# Redesigning a helical minibinder against an EVE domain, one change at a time

The target is an EVE domain-containing protein from Candidatus Cryosericum hinesii, and the binder is a small helical protein of 79 residues.

Target sequence: MATPRLGRRQLTRRAIHNEEAAAFLSGLPASPESCSQSDFTCASLTNTSSRRYENMLTWIFQGNPNLFHIDEYLSSRQHQQIVWAIRQKHFIKDITIGDEVYIWRANGHNPGTGGIVAKGTITSAPEDMLDDAPDLWMQPEVPLSMPRVRISLDEVRLTEEQGMIARVELLHDPNVNSMLILRFALLTNYKLDVKHAEYIGELWDKRRR

Starting binder sequence: DEEFEELVKAILHGFGEGKPREAMRRFARAIGKEDSPEFKEMFEATKDADMDEQFKGFLAFLKVVDPELYEKMKELLGL

Predicted starting complex, target first:
């Protein structure tokens, strides 16, 4: 049954979106010459698109293929922007521009097909916005403005041949089989522990084609 | 509100450690409902369920014993 449209009137909790997205994109060192005696830092900063920042968090955002055409959404938007709902509101204050995010596809009606199928970077604070692909939902709904983030979609790997990380593989790996999403899949947004995030990053990078 | 968010974080942490039964009991204790017949009934009925079904059972219990807290949890977790 459709939920009430409380978000339209009550979106006073909208994250203050500021115009500093341009400042974020220009967040490379303002004076590269000031780091000349530390010859590792300037090169490291210019190559940071795949590196973890010191305060960076890593997220898993889940999509359900029974409800949303997630494969079509992701495959059509590689290297572009996607938008994801922040349904666990206690995470709104934690999510920060530059955070790493993995996209999780639930099994849906096809057992064994779930897992990590994409990687991206958070490019906006959580703020109230509309869904950017309403036609891709299996059941059309009245548009709902709610907290969402923009994500720069870096890599999409929808099959094991493409390099996805299968849910069944993670279930049997003692380094990560305690991840909450593996045993408690009711949520949309999950925060990874640092050790899980590092391990998942290593798995993802090893499968780079 | 801050105390409630910490309780929610604690129950989620317990689920993540593979200890959903202990986590649910601690939450019920924190709200004074651990010995209630509603909790005992839910706890027995879900003992062989997976974590998703255990949490759904816990929400049903919460709805019966403290509807206001139930609504706060649903809103916080987007359920």
């Amino acid at each position: 049954m459709a939920t009430p449209r409380l978000g339209r009137r009550q979106l006073t909790r909208r994250a203050i979106h500021n115009e500093e997205a341009a400042a974020f994109l220009s967040g490379l060192p303002a004076s590269p010459e000031s780091c000349s005696q530390s010859d590792f830092t300037c090169a490291s900063l210019t190559n940071t698109s795949s590196r973890r920042y010191e305060n960076m968090l890593t997220w898993i955002f889940q999509g359900n293929p029974n409800l949303f055409h997630i494969d079509e959404y992701l495959s059509s938007r590689q290297h572009q922007q996607i938008v994801w709902a922040i349904r666990q509101k206690h995470f709104i204050k934690d999510i920060t521009i530059g955070d790493e995010v993995y996209i999780w596809r639930a099994n849906g009606h096809n057992p064994g097909t779930g897992g990590i199928v994409a990687k991206g970077t958070i490019t906006s604070a959580p703020e109230d916005m509309l869904d950017d692909a309403p036609d891709l939902w299996m059941q059309p709904e009245v548009p709902l403005s709610m907290p969402r983030v923009r994500i720069s979609l870096d890599e999409v790997r929808l099959t094991e041949e493409q390099g996805m990380i299968a849910r069944v593989e993670l279930l049997h790996d003692p380094n990560v089989n305690s991840m909450l999403i593996l045993r408690f899949a009711l949520l949309t947004n999950y925060k990874l522990d640092v050790k899980h995030a590092e391990y998942i990053g290593e798995l993802w990078d090893k499968r780079r084609r | 509100d801050e105390e409630f968010e910490e309780l929610v974080k604690a129950i989620l942490h317990g689920f993540g450690e593979g200890k959903p039964r202990e986590a649910m009991r601690r939450f019920a204790r924190a709200i004074g409902k651990e010995d209630s017949p509603e909790f005992k009934e839910m706890f027995e009925a879900t003992k062989d369920a997976d974590m998703d079904e255990q949490f759904k059972g816990f929400l049903a219990f919460l709805k019966v014993v403290d509807p206001e807290l139930y609504e706060k949890m649903k809103e916080l977790l987007g359920l």

The structures here are computer models, and the binding effects are predictions made by scoring those modelled interfaces; nothing was measured.

The site on the target has three parts. One is a helical face running from R13 to L25, with F24 and A21 on it. The second is the stretch R87 to H90, which offers exposed backbone and positive charge. The third is the segment from L180 to L186, with F184 as its greasy centre.

In the starting model, binder helix 1 lays K9 against target H90 and sets L12 and F15 against F184, while the backbone of G16 hydrogen-bonds to R183. Helix 4 brings M51, D52, F55 and K56 to the R183–L186 segment. At the end of helix 5, L76, L77 and G78 make backbone hydrogen bonds to K89, Q88 and R87.

Each step below makes its change on the best design so far.

## Step 1: L77W + L79R

Both residues are at the binder's C-terminal end. L77, in helix 5, hydrogen-bonds through its backbone to target Q88. L79 is the last residue and only grazes L186.

Once L77W + L79R is made, the interaction with the target is predicted to be badly undermined. The model no longer settles on a reliable docked arrangement, so there are no new contacts to read. Tryptophan is much bulkier than leucine and may not fit here, but the two changes came together and the blame can't be divided. The starting design stays the best so far.

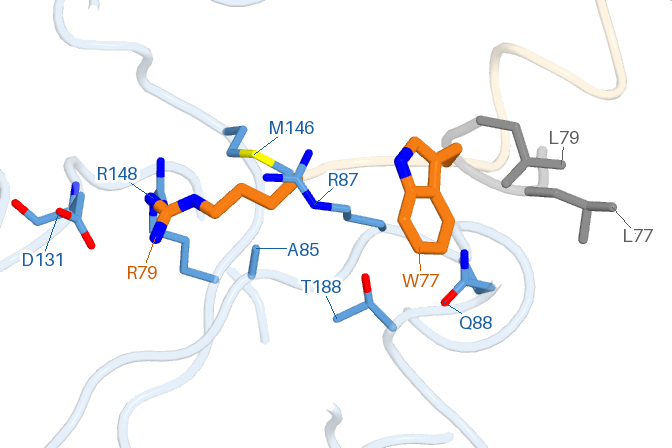
L77W and L79R laid onto the earlier design's pose, with the old side chains gray, the new ones orange and target residues including R87, Q88 and R148 blue. Here and below, any dashes link polar atoms that lie close in one sampled model; the text goes by what most predictions agree on, which may be fewer bonds.

## Step 2: L69T

L69 is in binder helix 5 and has no lasting contact with the target. The change swaps a greasy side chain for a small polar one.

Binding with L69T is predicted to improve. T69 doesn't make a lasting contact either, so the interface doesn't explain the gain. The change is carried forward.

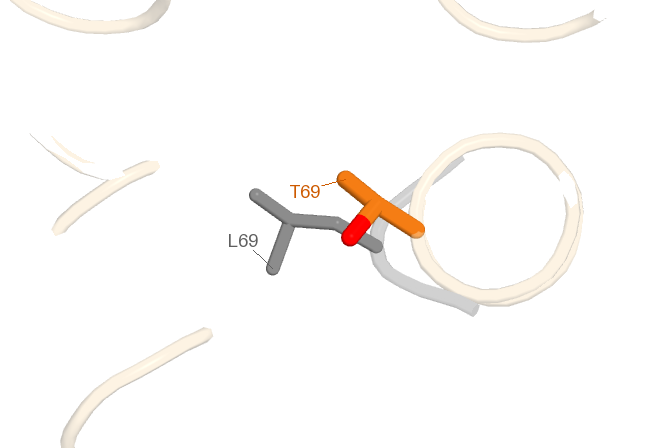
L69T in close-up, with no target residue near enough to be drawn.

## Step 3: D52E

D52 is in binder helix 4, in the middle of the F184–L186 contact. It rests against target F184, A185 and L186, and its side chain hydrogen-bonds to the backbone of A185. Glutamate keeps the negative charge but is one carbon longer.

Following D52E, the binder–target complex is predicted to show severely impaired binding. No dependable pose comes out of the model. Since the charge is the same, the extra length is the likely culprit: this spot seems to want the shorter acid. D52 stays.

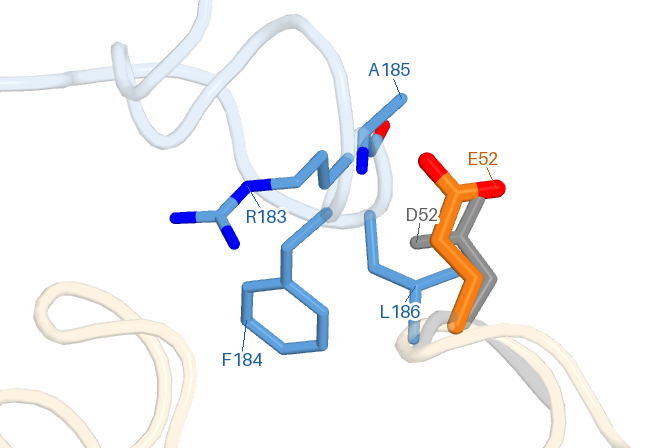
D52E laid onto the earlier design's pose, beside target R183, F184, A185 and L186.

## Step 4: G16L

G16 is in binder helix 1. In the best design so far it makes only light contact with target S178 and L180. Leucine adds a sizeable nonpolar side chain where there was none.

Introducing G16L into the binder is expected to lower its affinity for the target by a wide margin. The docked arrangement becomes unreliable, so the contacts can't say whether the bulk or the greasiness of leucine is at fault. G16 is kept.

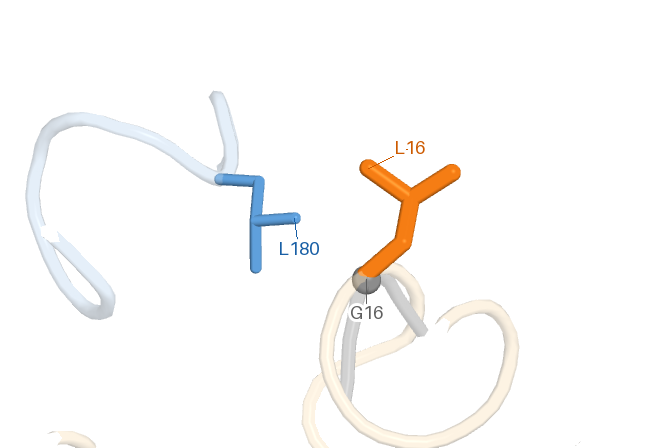
G16L laid onto the earlier design's pose, beside target L180.

## Step 5: E3F

E3 is near the start of binder helix 1 and has no lasting contact with the target. The change replaces a charged side chain with an aromatic one.

If this binder is edited by E3F, it is predicted to bind the target more strongly. F3 now sits against target H17 and A21, a reasonable place for a nonpolar ring. The whole pose also shifts: V8 reaches H90, H13 reaches P29, and the backbone of G16 hydrogen-bonds to R183, while a salt bridge from binder E75 to target K89 is lost. F3 joins the best design so far.

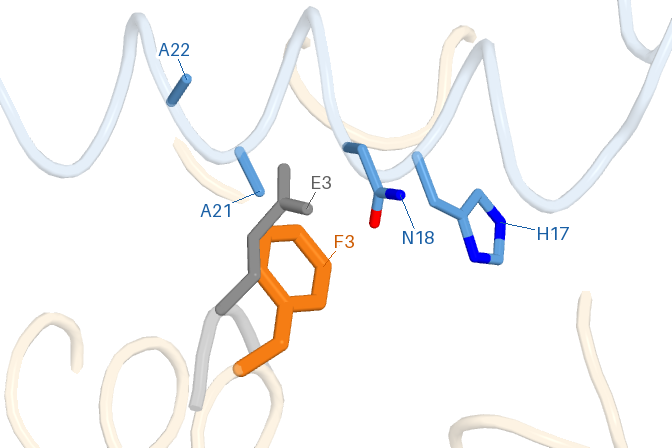
E3F with the old binder laid onto the new pose, beside target H17, N18, A21 and A22.

## Step 6: L76F

L76 is in binder helix 5, where its backbone and that of target K89 share a hydrogen bond. The change puts a larger, aromatic side chain there.

Once L76F is made, the interaction with the target is predicted to be undermined. F76 does lie against target H90, but the backbone bond to K89 is gone. The pose shifts, and three contacts from helix 1 go too: the E5 salt bridge to K93, V8 against H90, and the G16 backbone bond to R183. The bulkier ring probably costs more than its new contact returns. L76 stays.

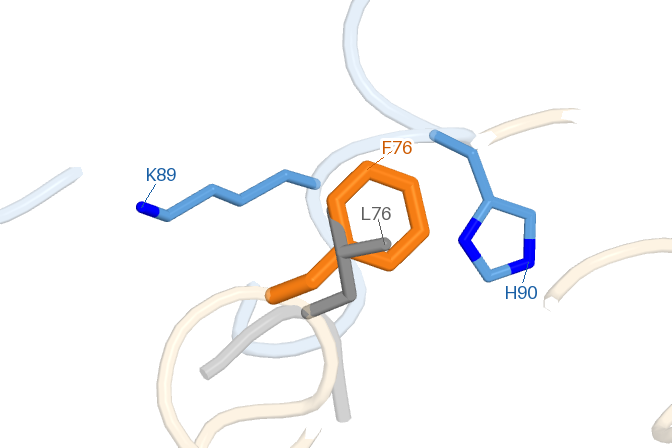
L76F in close-up, beside target K89 and H90.

## Step 7: F27Y + L76M

F27, in binder helix 2, rests against target F24. L76 is the same helix 5 position as in the last step, still sharing its backbone bond with K89.

Binding with F27Y + L76M is predicted to worsen sharply. M76 keeps the bond to K89 and also rests against K89 and H90, so that end looks sound. Y27, however, only skims F24, and G16 loses its bond to R183 as the pose shifts. Tyrosine's added hydroxyl may suit the greasy F24 contact less well, but the pair doesn't isolate either change. Neither is kept.

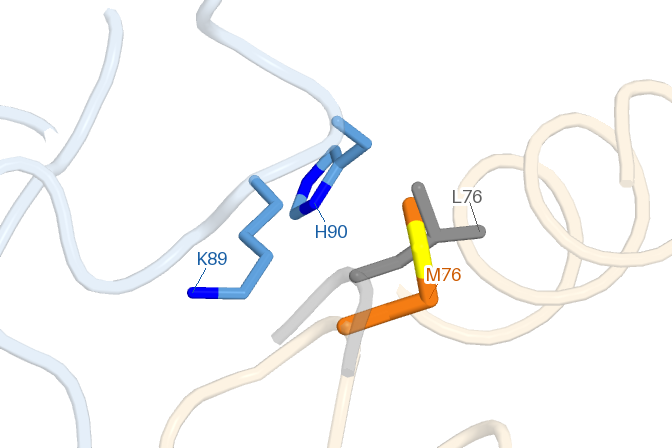
L76M in close-up, beside target K89 and H90.

## Step 8: K56M + D66Y

K56, in binder helix 4, lies along target L186. D66 is in the loop before helix 5 and has no lasting contact at this stage.

Following K56M + D66Y, the binder–target complex is predicted to show severely impaired binding. The model gives no trustworthy pose. Both changes remove a charge, which may matter, but nothing here shows which one does the damage. K56 and D66 stay.

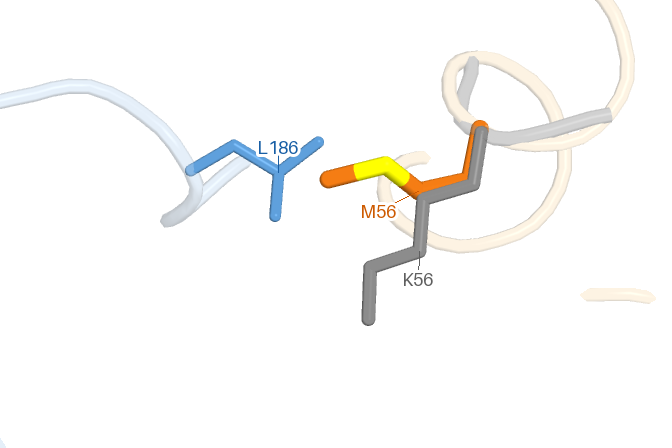
K56M laid onto the earlier design's pose, beside target L186.

## Step 9: E5Y

E5 is in binder helix 1. It rests against target H90 and forms a salt bridge with K93.

Introducing E5Y into the binder is expected to lower its affinity for the target. Y5 still covers H90, but it has no charge to offer K93, and the G16 backbone bond to R183 disappears as well. Losing the negative charge beside a lysine is the likeliest reason. E5 is kept.

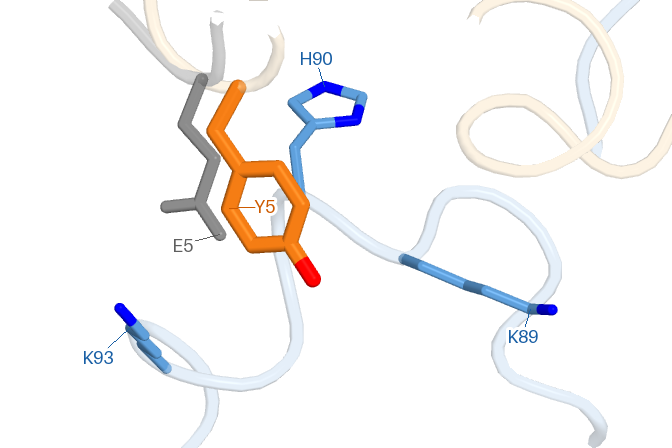
E5Y in close-up, beside target K89, H90 and K93.

## Step 10: F3R

This step returns to position 3 in binder helix 1, where F3 rests against target H17 and A21. Arginine is long and positively charged.

If this binder is edited by F3R, it is predicted to bind the target far less strongly. The docked arrangement can't be relied on. A charged chain is probably a poor substitute for a nonpolar ring against A21. F3 stays.

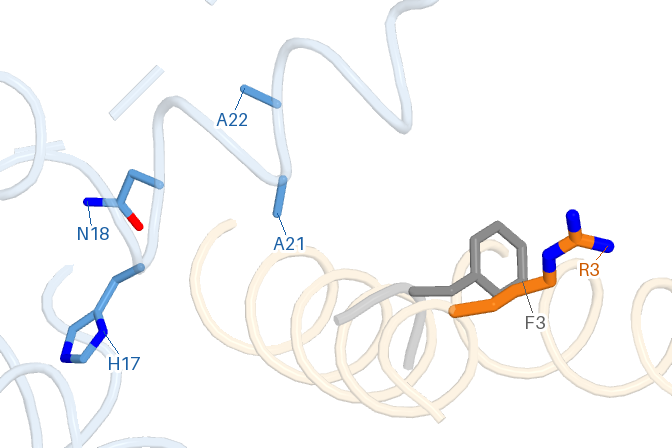
F3R in close-up, beside target H17, N18, A21 and A22.

## Step 11: R29K + E75D

R29, in binder helix 2, lightly touches target E20. E75, in helix 5, lightly touches R87 and K89. Both changes keep the charge and alter the side chain that carries it.

Once R29K + E75D is made, the interaction with the target is predicted to be strengthened. K29 touches E20 as lightly as before, while D75 forms a salt bridge with K89 in a shifted pose. That new pairing of opposite charges is a plausible source of the gain, though the changes weren't tried apart. Both are carried forward.

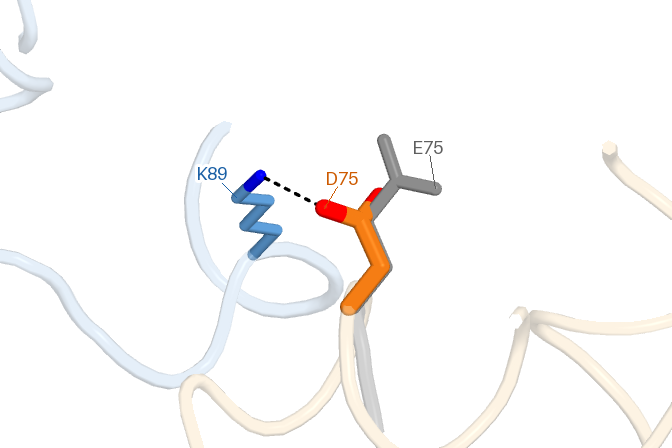
E75D in close-up, beside target K89.

## Step 12: V8S + K29N

V8, in binder helix 1, sits against target H90. K29, in helix 2, makes its light contact with E20.

Binding with V8S + K29N is predicted to worsen sharply. No reliable pose remains. Serine gives up nonpolar surface and asparagine gives up the positive charge facing E20; either loss could contribute, and the pair can't separate them. V8 and K29 stay.

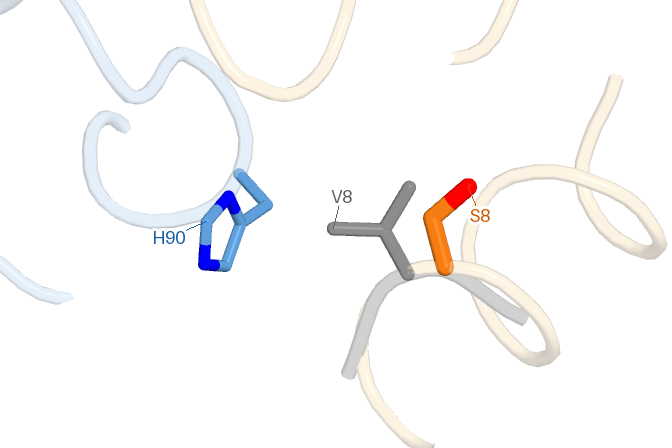
V8S laid onto the earlier design's pose, beside target H90.

## Step 13: I11M + K72Y

I11, in binder helix 1, lightly touches target F24. K72, in helix 5, has no lasting contact.

Following I11M + K72Y, the binder–target complex is predicted to show improved binding. The new residues gain nothing themselves: M11 touches F24 as lightly as before, and Y72 still has no lasting partner. The pose shifts, though, so that K29 now sits firmly against E20 and L76 against K89 and H90, while V8 leaves H90. The gain may come from that resettling, but which change drives it is unclear. Both are carried forward.

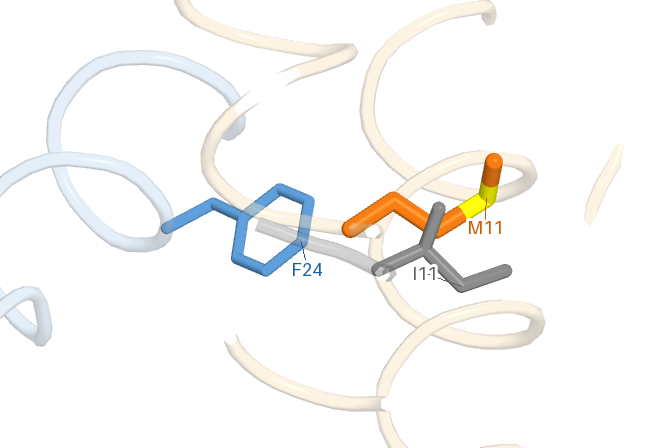
I11M in close-up, beside target F24.

## Step 14: K9N + F15R

Both residues are in binder helix 1. K9 rests against target H90, with the like charge of K93 close by. F15 sits against F184.

Introducing K9N + F15R into the binder is expected to lower its affinity for the target by a wide margin. The model finds no dependable pose. Trading an aromatic ring for a charged chain against F184 is a likely problem, but K9N can't be cleared of blame. K9 and F15 stay.

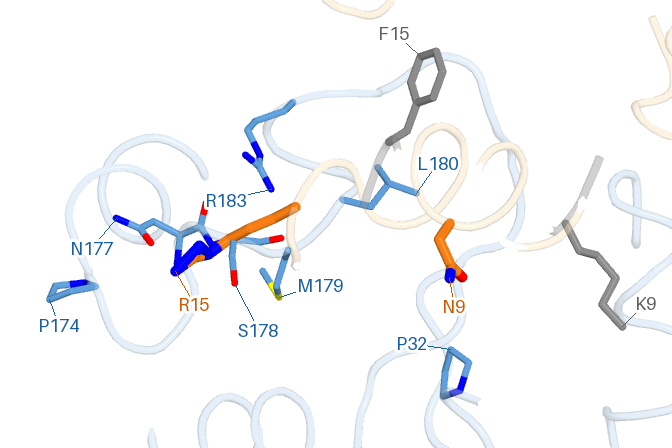
K9N and F15R laid onto the earlier design's pose, beside target residues including S178, L180 and R183.

## Step 15: K33L

K33 is in a binder loop and has no lasting contact with the target. The change replaces a positive charge with a nonpolar side chain.

If this binder is edited by K33L, it is predicted to bind the target less strongly. L33 has no lasting contact either, so the interface offers no explanation. K33 is kept.

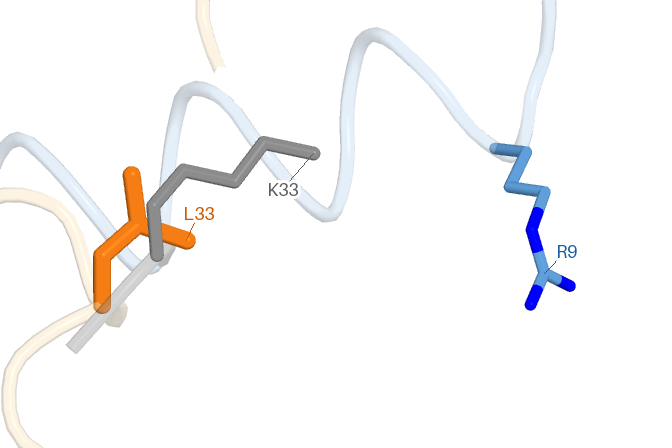
K33L in close-up, beside target R9.

## Step 16: L77G

This step returns to L77 in binder helix 5, whose backbone hydrogen-bonds to target Q88. Glycine keeps the backbone and removes the side chain.

Once L77G is made, the interaction with the target is predicted to be badly undermined. The pose is no longer reliable. A residue with only a backbone isn't enough here, perhaps because glycine makes the end of the helix more flexible. L77 stays.

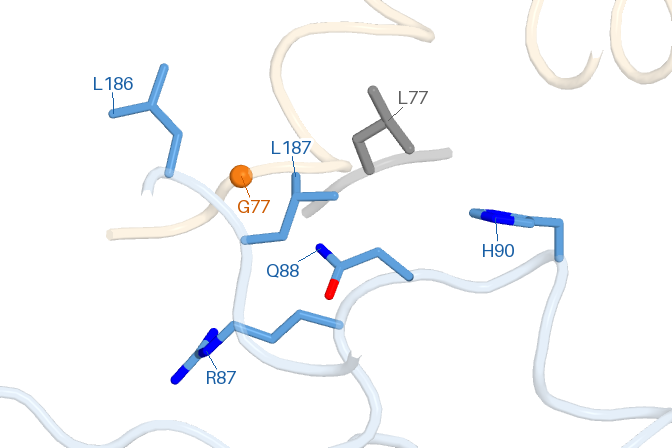
L77G laid onto the earlier design's pose, beside target residues including R87, Q88 and L186.

## Step 17: G16E

This step returns to G16 in binder helix 1, whose backbone now hydrogen-bonds to target R183. Glutamate brings both length and a negative charge.

Binding with G16E is predicted to improve. E16 keeps the backbone bond to R183 and adds contact with L180, although its charge sits close to target D193, which is also negative. A side chain is evidently tolerated here, so bulk alone probably doesn't explain the result with leucine. An acid near R183 may simply suit the surroundings better.

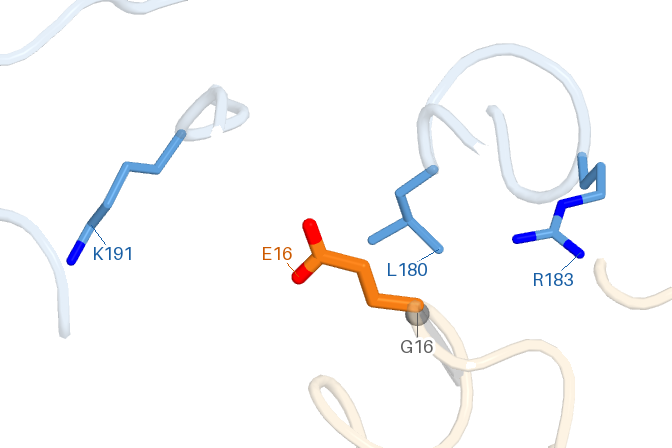
G16E in close-up, beside target L180, R183 and K191.

## The final design

The best design overall is the one from step 17. It carries E3F, I11M, G16E, R29K, L69T, K72Y and E75D, and it is predicted to bind far better than the starting design, with a confidently modelled interface.

Final binder sequence: DEFFEELVKAMLHGFEEGKPREAMRRFAKAIGKEDSPEFKEMFEATKDADMDEQFKGFLAFLKVVDPETYEYMKDLLGL

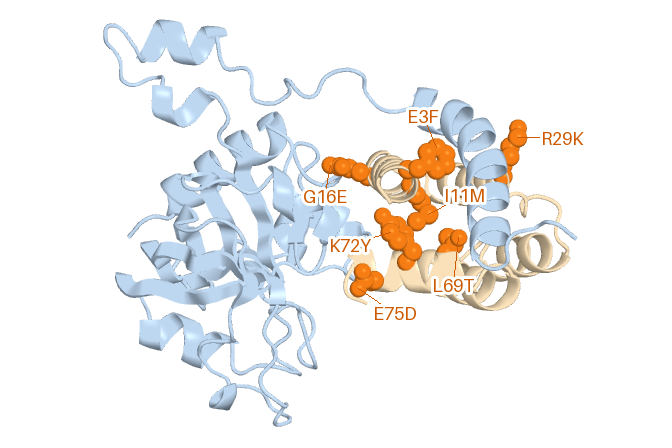
The whole final complex, with the target pale blue, the binder pale orange, and the side chains that differ from the start shown as orange spheres.

## What this target wants from a binder

For the target's helical face, the predictions favor a nonpolar ring at binder position 3, against H17, N18 and A21. Phenylalanine does better there than glutamate or arginine. Nearby, L7 and A10 cover F24, and K29 sits against E20. A positive charge at position 29 looks sensible, though its loss was only tried alongside V8S.

For the F184–L186 segment, the predictions favor F15 and F55 against F184, and aspartate at position 52. Even glutamate is predicted to be much worse at 52. Replacing F15 with a charged residue looks risky, although that was only tried together with K9N. At position 16, glutamate is favored over glycine and leucine is strongly disfavored. The backbone bond from this position to R183 is worth protecting: it was missing in three of the weaker variants.

For R87 to H90, the predictions favor leaving the end of helix 5 alone. At position 77, leucine beats glycine, and tryptophan fared badly too, though in a pair. At 76, leucine beats phenylalanine, while methionine remains unresolved. Acids suit the positive charges here: D75 pairs with K89, and replacing E5 with an uncharged tyrosine is predicted to cost binding.

Finally, residues away from the interface still count. L69T helped and K33L hurt before either had a visible partner, and T69 and D66 both reach target R13 in the final model. A position that looks idle in one pose isn't necessarily free to change.